Mutations in a nanobody modelled against a PadR-like transcriptional regulator

The starting design was a 112-residue nanobody (VHH), modelled against a face of strands, loops and helix on a PadR-like family transcriptional regulator from Eubacteriales. All structures and mutational effects described here came from computation, not from experiment.

Target sequence: MKGSFFCVDNYIGLRYNNITDSDISDGDLAVEVFILPESSERGALTEAVFYILLSLYTPMHGYGIMQNVSRLSGGRVNLGAGTLYGALNTLLEKSWIHALQTDKDSRKKEYVITPLGQTAAQAEMERLKELLENARQIIGGQLQ

Starting nanobody sequence: EVQLVESGGGLVQAGGSLRLSCVASGIISSDSTLAWYRQPPGNERDWVATIVSDKTAYADSVKGRFTVSRDNAKNTLYLQMNSLEPEDTATYYCWDNKRKIWGQGTLVTVSS

Co-folded model of the target and the binder:
Amino acid sequence: MKGSFFCVDNYIGLRYNNITDSDISDGDLAVEVFILPESSERGALTEAVFYILLSLYTPMHGYGIMQNVSRLSGGRVNLGAGTLYGALNTLLEKSWIHALQTDKDSRKKEYVITPLGQTAAQAEMERLKELLENARQIIGGQLQ
Amino acid sequence: EVQLVESGGGLVQAGGSLRLSCVASGIISSDSTLAWYRQPPGNERDWVATIVSDKTAYADSVKGRFTVSRDNAKNTLYLQMNSLEPEDTATYYCWDNKRKIWGQGTLVTVSS
């Protein structure tokens, strides 16, 4: 969050307020980030987007991402190829990930997280940490 | 502890070429994700190129003109910049994705 000068100087922290963990197609408006023009604050990431970003701390192709998201979510999030690649395109537009290729023809692109994507993932982790601590305090009793 | 040190910046005329180096003080494995970024005066830091293993990615503005490469034996990342334009004027930084570290930057000035 505050560990990089790049993060402090970069005020372009776009977030997907409309991304869901359900399937996303070209006809779905769930990926239309411009629907919320006044949403410049850091909103929550969906579980799917969060696990996609976490998976891409290691370069990974689409099939590997689908498997990893399903595993991390305990089977709750099962992305179809169309939904996955729609989400990846949105993350590419936000510069949270990059698509990698060799000089030779590659039939499968790999993707990798960027510093901006890492900042987004770290902010989500801190949001979840805050939520957990507040819940523990209320459910588990008074903090001293 | 790994540190990144860029070098090779300087003043160059438009149309010229320049090669930047980024030397790491420790071992960087071939599967590490390394990148070049640049920060034009008064602007945000922009992505230039990324390399991991034998795979690369380039910003559209530099495709065909810039080439990123690495020499694992020397723990060095390179950026070959050809056909330089005044818009390429910036401080260039290298980045290690895994360690989340930046170099200190090296200034490239491209004059008309």
């Amino acid at each position: 969050m505050k560990g990089s000068f790049f993060c402090v100087d970069n005020y372009i922290g776009l977030r997907y307020n409309n991304i869901t963990d359900s399937d996303i197609s070209d006809g779905d408006l769930a990926v239309e980030v411009f629907i919320l023009p006044e949403s410049s604050e850091r909103g929550a990431l969906t579980e799917a987007v969060f696990y996609i970003l976490l998976s891409l701390y290691t370069p990974m192709h689409g099939y590997g991402i689908m498997q990893n998201v399903s595993r991390l979510s305990g089977g709750r999030v099962n992305l179809g190829a169309g939904t996955l690649y729609g989400a990846l395109n949105t993350l590419l537009e936000k510069s949270w990930i990059h698509a990698l290729q060799t000089d030779k023809d590659s039939r499968k692109k790999e993707y990798v997280i960027t510093p901006l994507g890492q900042t987004a993932a770290q902010a989500e982790m801190e949001r979840l940490k805050e939520l957990l601590e507040n819940a523990r305090q209320i459910i588990g009793g008074q903090l001293q | 502890e790994v540190q990144l040190v860029e070098s090779g910046g300087g003043l160059v005329q438009a149309g010229g070429s320049l090669r930047l180096s980024c030397v790491a003080s420790g071992i960087i494995s071939s599967d590490s994700t390394l990148a070049w970024y640049r920060q034009p005066p008064g602007n945000e830091r922009d992505w230039v190129a990324t390399i991991v293993s034998d795979k690369t990615a380039y910003a559209d503005s530099v495709k065909g003109r810039f080439t990123v490469s690495r020499d694992n034996a020397k723990n060095t990342l390179y950026l070959q910049m050809n056909s330089l334009e005044p818009e390429d004027t910036a401080t260039y930084y290298c980045w290690d994705n895994k360690r989340k570290i930046w170099g200190q930057g090296t200034l490239v000035t491209v004059s008309s």

Residues were numbered sequentially along each chain, without an antibody numbering scheme. CDR2 lay along a target loop: binder V52 packed on target P59 and L100, A57 on L100, and K55 on L100, Q101, T102 and E110, forming a salt bridge with E110. The backbone of binder T56 was hydrogen-bonded to that of target Q101. On the target strands, CDR1 residue T33 rested on V112, and framework W47 packed on and hydrogen-bonded to H98. Binder Y37, W95 and W102 gathered around P115 in a target helix. In CDR3, N97 hydrogen-bonded to target Q118 and the backbone of I113, while K100 lay against Q118.

Round 1. The CDR2 mutation T56→H was judged a gain for predicted binding. Histidine kept the backbone hydrogen bond to target Q101 and also packed on and hydrogen-bonded to target D103. Its ring extends farther than threonine, and this reach probably outweighed the loss of packing by binder A57 on target L100 and binder W102 on target P115. H56 was carried forward.

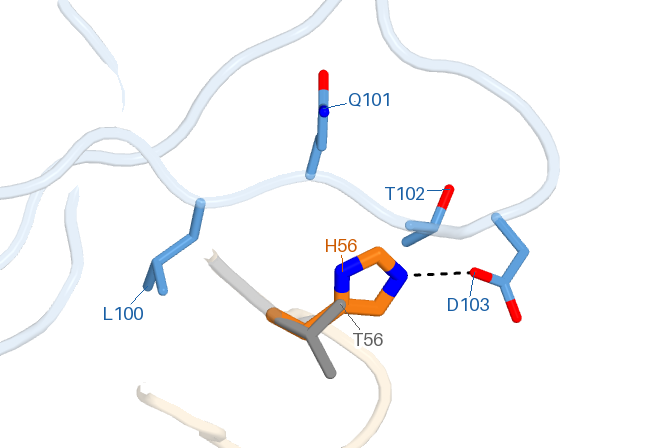
T56→H beside target L100, Q101, T102 and D103, with the old side chain in gray, the new one in orange and target residues in blue. These views use one predicted model apiece and draw its polar contacts as dashes; the text goes by what most predictions agree on, which may be fewer bonds.

Round 2. Binding was modelled for H56→Q with A57→V, which hurt it severely compared with the best design so far. The variant could not be placed reliably on the target. Glutamine removed the ring that had met target D103, while valine added branched bulk where alanine had only grazed target H98, A99 and L100. Either might have disturbed CDR2, and neither was kept.

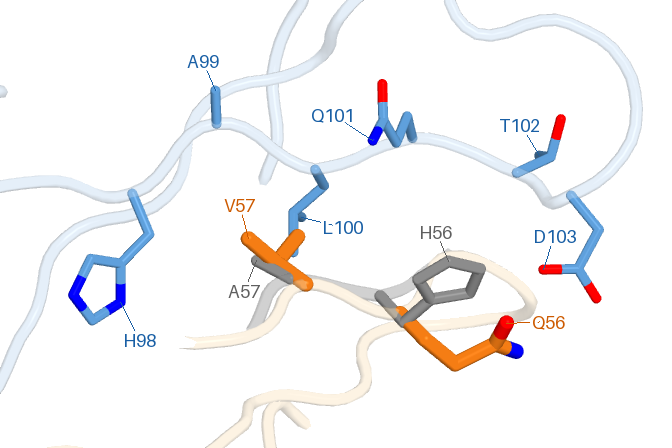
H56→Q and A57→V near target H98 to D103, with the variant laid onto the earlier design's pose.

Round 3. The CDR3 variant K100→D was predicted to lose affinity. Both lysine and aspartate only brushed target Q118 and Q122, so local contacts did not explain the result. Elsewhere, binder N97 lost its hydrogen bond to the target I113 backbone, while binder W95 gained packing on target T114 and Q118 and binder W102 returned to P115. K100 was retained.

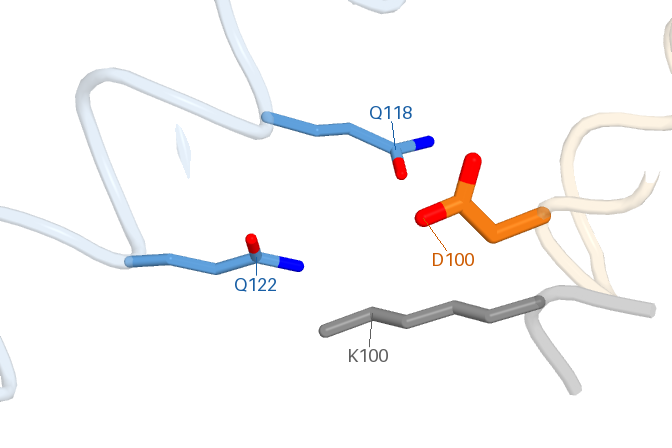
K100→D near target Q118 and Q122.

Round 4. For predicted binding, T33→I in CDR1 together with K100→R was beneficial. Isoleucine kept the contact with target V112 and extended it to P59, a nonpolar pair suited to a hydrocarbon side chain. Arginine, with its several hydrogen-bond donors, bonded to target Q118 and Q122 and packed on Q118, where lysine had made little contact. Either change could have supplied the gain, and both entered the best design so far.

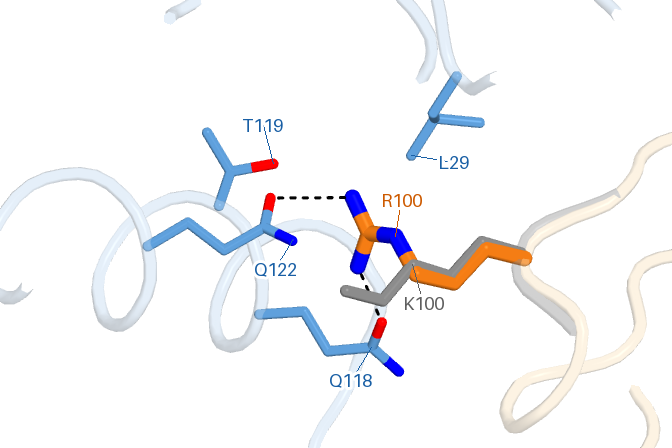
K100→R near target Q118, T119 and Q122, with the old binder laid onto the new pose.

Round 5. With W95→F in CDR3, computed binding came out weaker than for the best design so far. Phenylalanine still packed on target P115, but the nanobody shifted. Aromatic faces pair well with proline rings, and the broader indole probably filled this site better. W95 was retained.

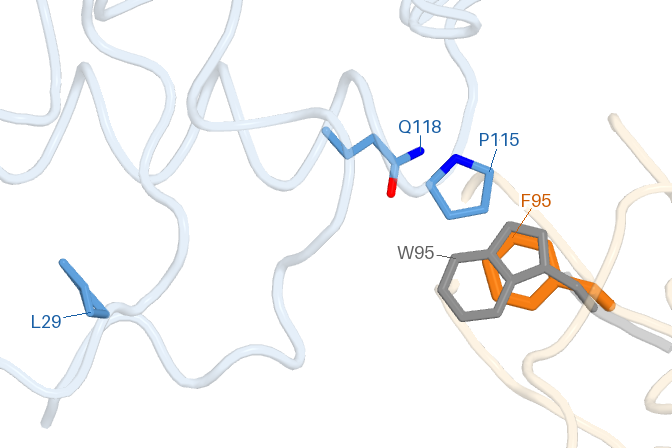
W95→F near target L29, P115 and Q118.

Round 6. Given W95→R and R100→T, the nanobody was expected to bind far worse. R95 still lay on target P115, but the short T100 lost the hydrogen bonds to target Q118 and Q122. The pose moved, and although binder N97 gained packing on P115, it lost its bond to the target I113 backbone. Binder I33 also left target P59, and binder Y37 left P115. Weakening two contacts on the same helix plausibly loosened the interface, and the pair was discarded.

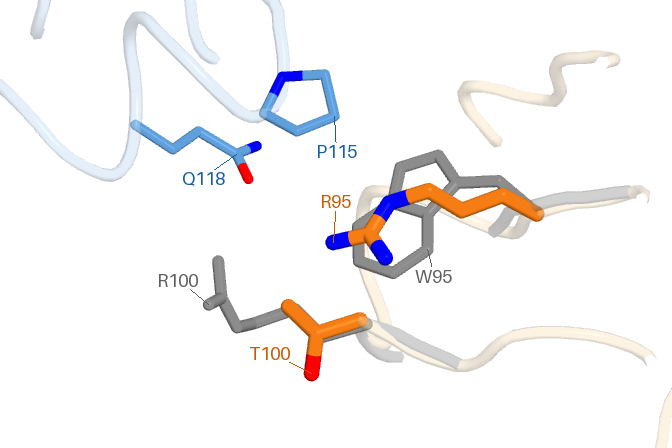
W95→R and R100→T near target P115 and Q118, with the old binder laid onto the new pose.

Round 7. H56→R with W95→V was judged a large loss for predicted binding. R56 kept the backbone bond to target Q101 and formed a salt bridge with D103, but V95 had no lasting target contact. In the shifted pose, the binder gained packing on target P115 through N97 and a bond to T119 through R100, while losing the contacts of I33, W47 and N97 with target P59, H98 and I113, respectively. Given round 5, removal of the tryptophan was the likelier cause, although it was not isolated here. Neither mutation was kept.

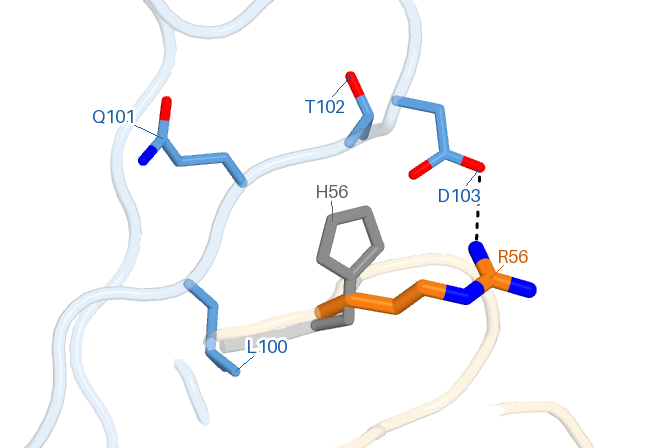
H56→R beside target L100, Q101, T102 and D103.

Round 8. Binding was modelled for I33→T with R100→A, which hurt it. Threonine held target V112 but no longer reached P59, and alanine, unable to form side-chain hydrogen bonds, only grazed target Q118. Both sets of contacts added in round 4 were thus removed, leaving their separate contributions unresolved. I33 and R100 stayed.

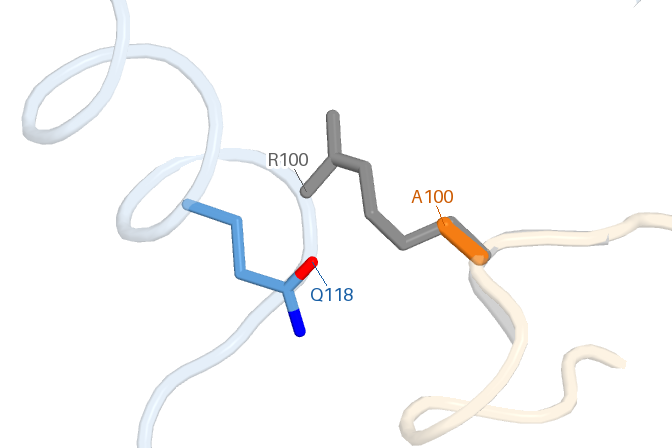
R100→A near target Q118, with the old binder laid onto the new pose.

Round 9. The CDR2 variant Y58→F was predicted to keep about the affinity of the best design so far. Neither ring made persistent contact with the target, so the tyrosine hydroxyl apparently contributed little. The mutation was not adopted.

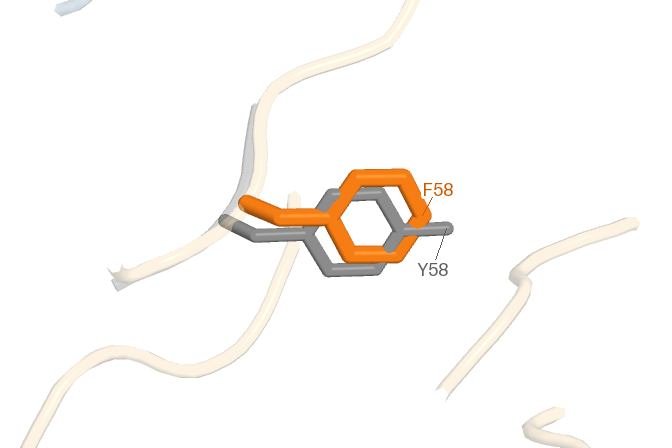
Y58→F, with no target residue close enough to be drawn.

Round 10. For predicted binding, K55→H with R100→I was very harmful. H55 packed on target L100, T102 and E110, but a hydrogen bond replaced the salt bridge to E110, consistent with a shorter, largely neutral side chain. I100 had no stable target contact. The nanobody moved, gaining W95 packing on target T114 but losing the contacts of I33 with target P59 and of H56 and N97 with target D103 and I113, respectively. The pair was discarded.

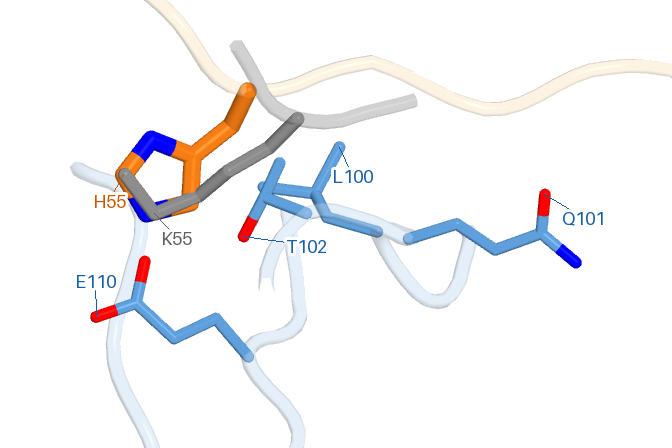
K55→H beside target L100, Q101, T102 and E110.

Round 11. With K55→F alone, computed binding came out far weaker, and no trustworthy pose was found. Lysine had laid its aliphatic chain on target L100 and paired its positive charge with E110. A rigid, uncharged ring could not supply that pairing, which probably accounted for the loss. K55 was retained.

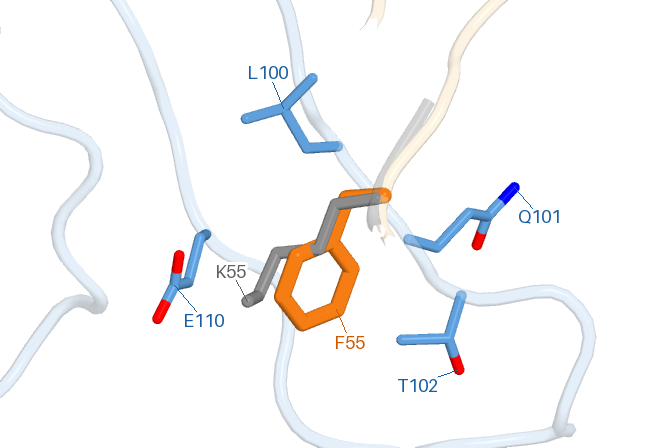
K55→F near target L100, Q101, T102 and E110, with the variant laid onto the earlier design's pose.

Round 12. Given R100→I alone, the nanobody was expected to bind worse. The hydrogen bonds to target Q118 and Q122 disappeared, suggesting that these amides were better served by a polar partner. As the pose shifted, binder I33 moved from target P59 to Y57, binder W95 gained target T114, and binder W47 and H56 lost their bonds to target H98 and D103. The loss was smaller than in round 10, implying that K55→H had added harm there. R100 stayed.

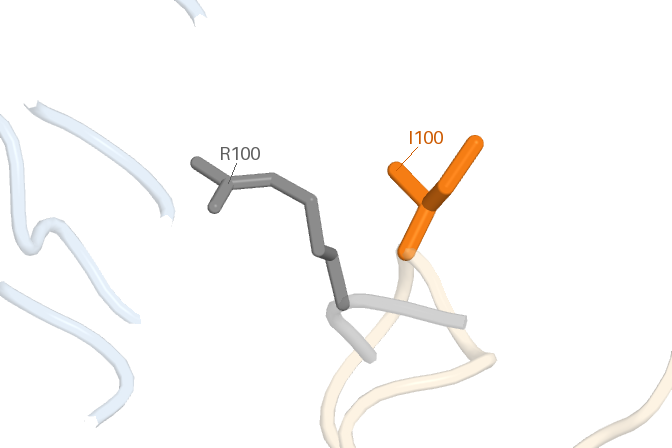
R100→I, with the old binder laid onto the new pose and no target residue close enough to be drawn.

Round 13. D54→N with H56→F, both in CDR2, was judged roughly neutral for predicted binding. Binder position 54 remained at the fringe of the target loop. F56 kept the backbone bond to target Q101 and traded the hydrogen bond to D103 for packing on Q101, T102 and D103. Ring packing may therefore have substituted for the polar contact, although an offsetting effect of N54 was not excluded. The best design so far was unchanged.

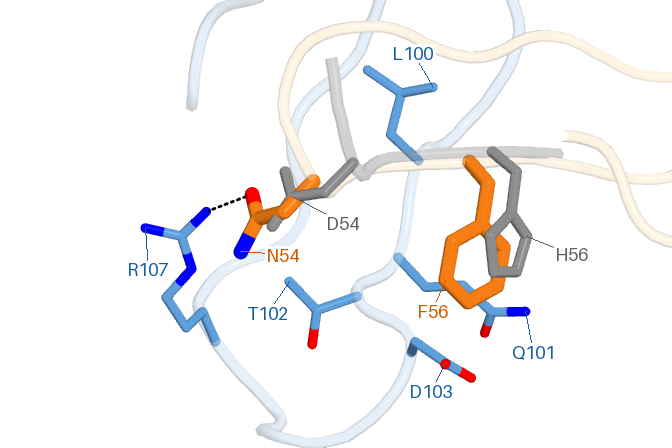
D54→N and H56→F near target L100 to D103 and R107.

Round 14. Binding was modelled for T50→D in CDR2 with R100→D, which helped it. Where threonine had only brushed target H98 and L100, D50 hydrogen-bonded to H98, a natural partner for a carboxylate. D100 held a hydrogen bond to target Q122. The nanobody settled differently: W95 added packing on target T114 and Q118, N97 switched from the backbone of target I113 to that of Y57, I33 left target P59, and W47 lost its bond to H98. Since D100 had been unfavorable in round 3, its value may have depended on D50 or the new pose, but neither mutation was isolated in this background. Both were carried forward.

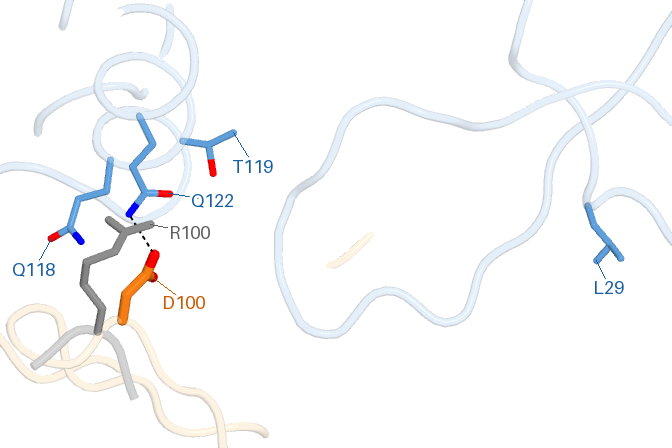
R100→D near target L29, Q118, T119 and Q122.

Round 15. The CDR3 variant N97→D was predicted to lose much of its affinity, and no reliable complex emerged. Asparagine had hydrogen-bonded to the target Y57 backbone and to Q118. Aspartate is similar in shape but lacks the amide donor and adds a negative charge near binder D100, either of which could have disrupted this network. N97 was retained.

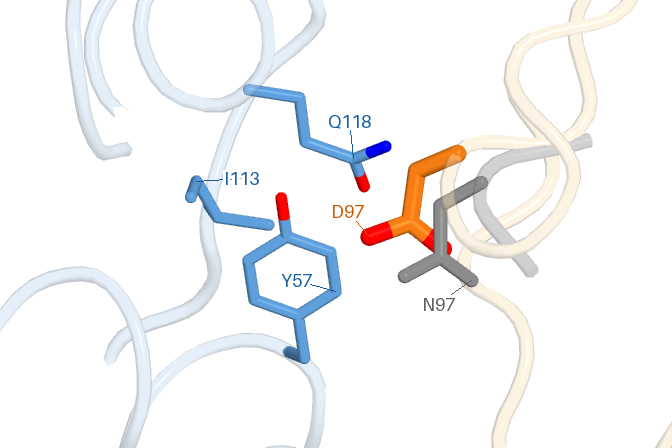
N97→D near target Y57, I113 and Q118, with the variant laid onto the earlier design's pose.

Round 16. For predicted binding, K55→T with N97→L was very harmful, again leaving no dependable pose. Threonine lacked the charge to pair with target E110, and the leucine side chain could not hydrogen-bond to target Y57 or Q118. Single substitutions at each position had already been damaging, so both may have contributed. Neither was kept.

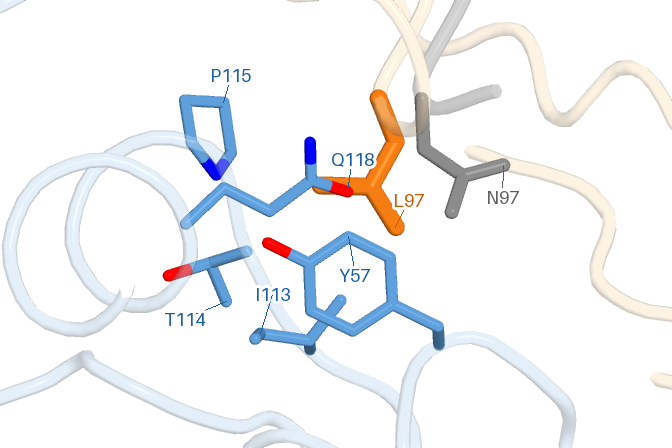
N97→L near target Y57, I113, T114, P115 and Q118, with the variant laid onto the earlier design's pose.

The overall best design was that of round 14, carrying T33→I, T50→D, T56→H and K100→D. It was predicted to bind far better than the starting design, with a confidently modelled interface.

Final nanobody sequence: EVQLVESGGGLVQAGGSLRLSCVASGIISSDSILAWYRQPPGNERDWVADIVSDKHAYADSVKGRFTVSRDNAKNTLYLQMNSLEPEDTATYYCWDNKRDIWGQGTLVTVSS

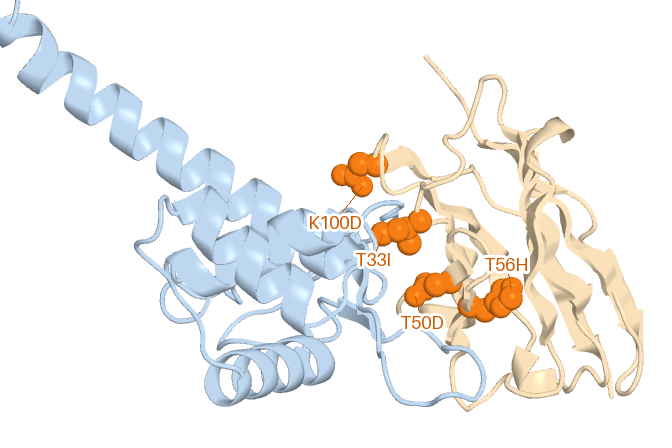
The final complex, with the target in pale blue, the binder in pale orange and side chains differing from the start as orange spheres.

Overall, the predictions favored three anchors on the binder: a long, positive lysine at 55 for target L100 and E110, a broad tryptophan at 95 for target P115 and its neighbors, and a neutral asparagine amide at 97 for target Q118 and nearby backbone. At binder position 56 they favored a ring, with the backbone bond to target Q101 preserved; the histidine's bond to D103 was absent from the final model and appeared dispensable. Isoleucine at 33 on target V112 and aspartate at 50 facing target H98 were favored only as members of paired mutations. Position 100 did best with a polar side chain that actually reached target Q122, with either charge possible depending on context. Binder Y37, W47, V52 and W102 supplied further packing but were never varied. The predictions argued against removing the charge at 55, shrinking the ring at 95, replacing the amide at 97, or placing a nonpolar residue at 100.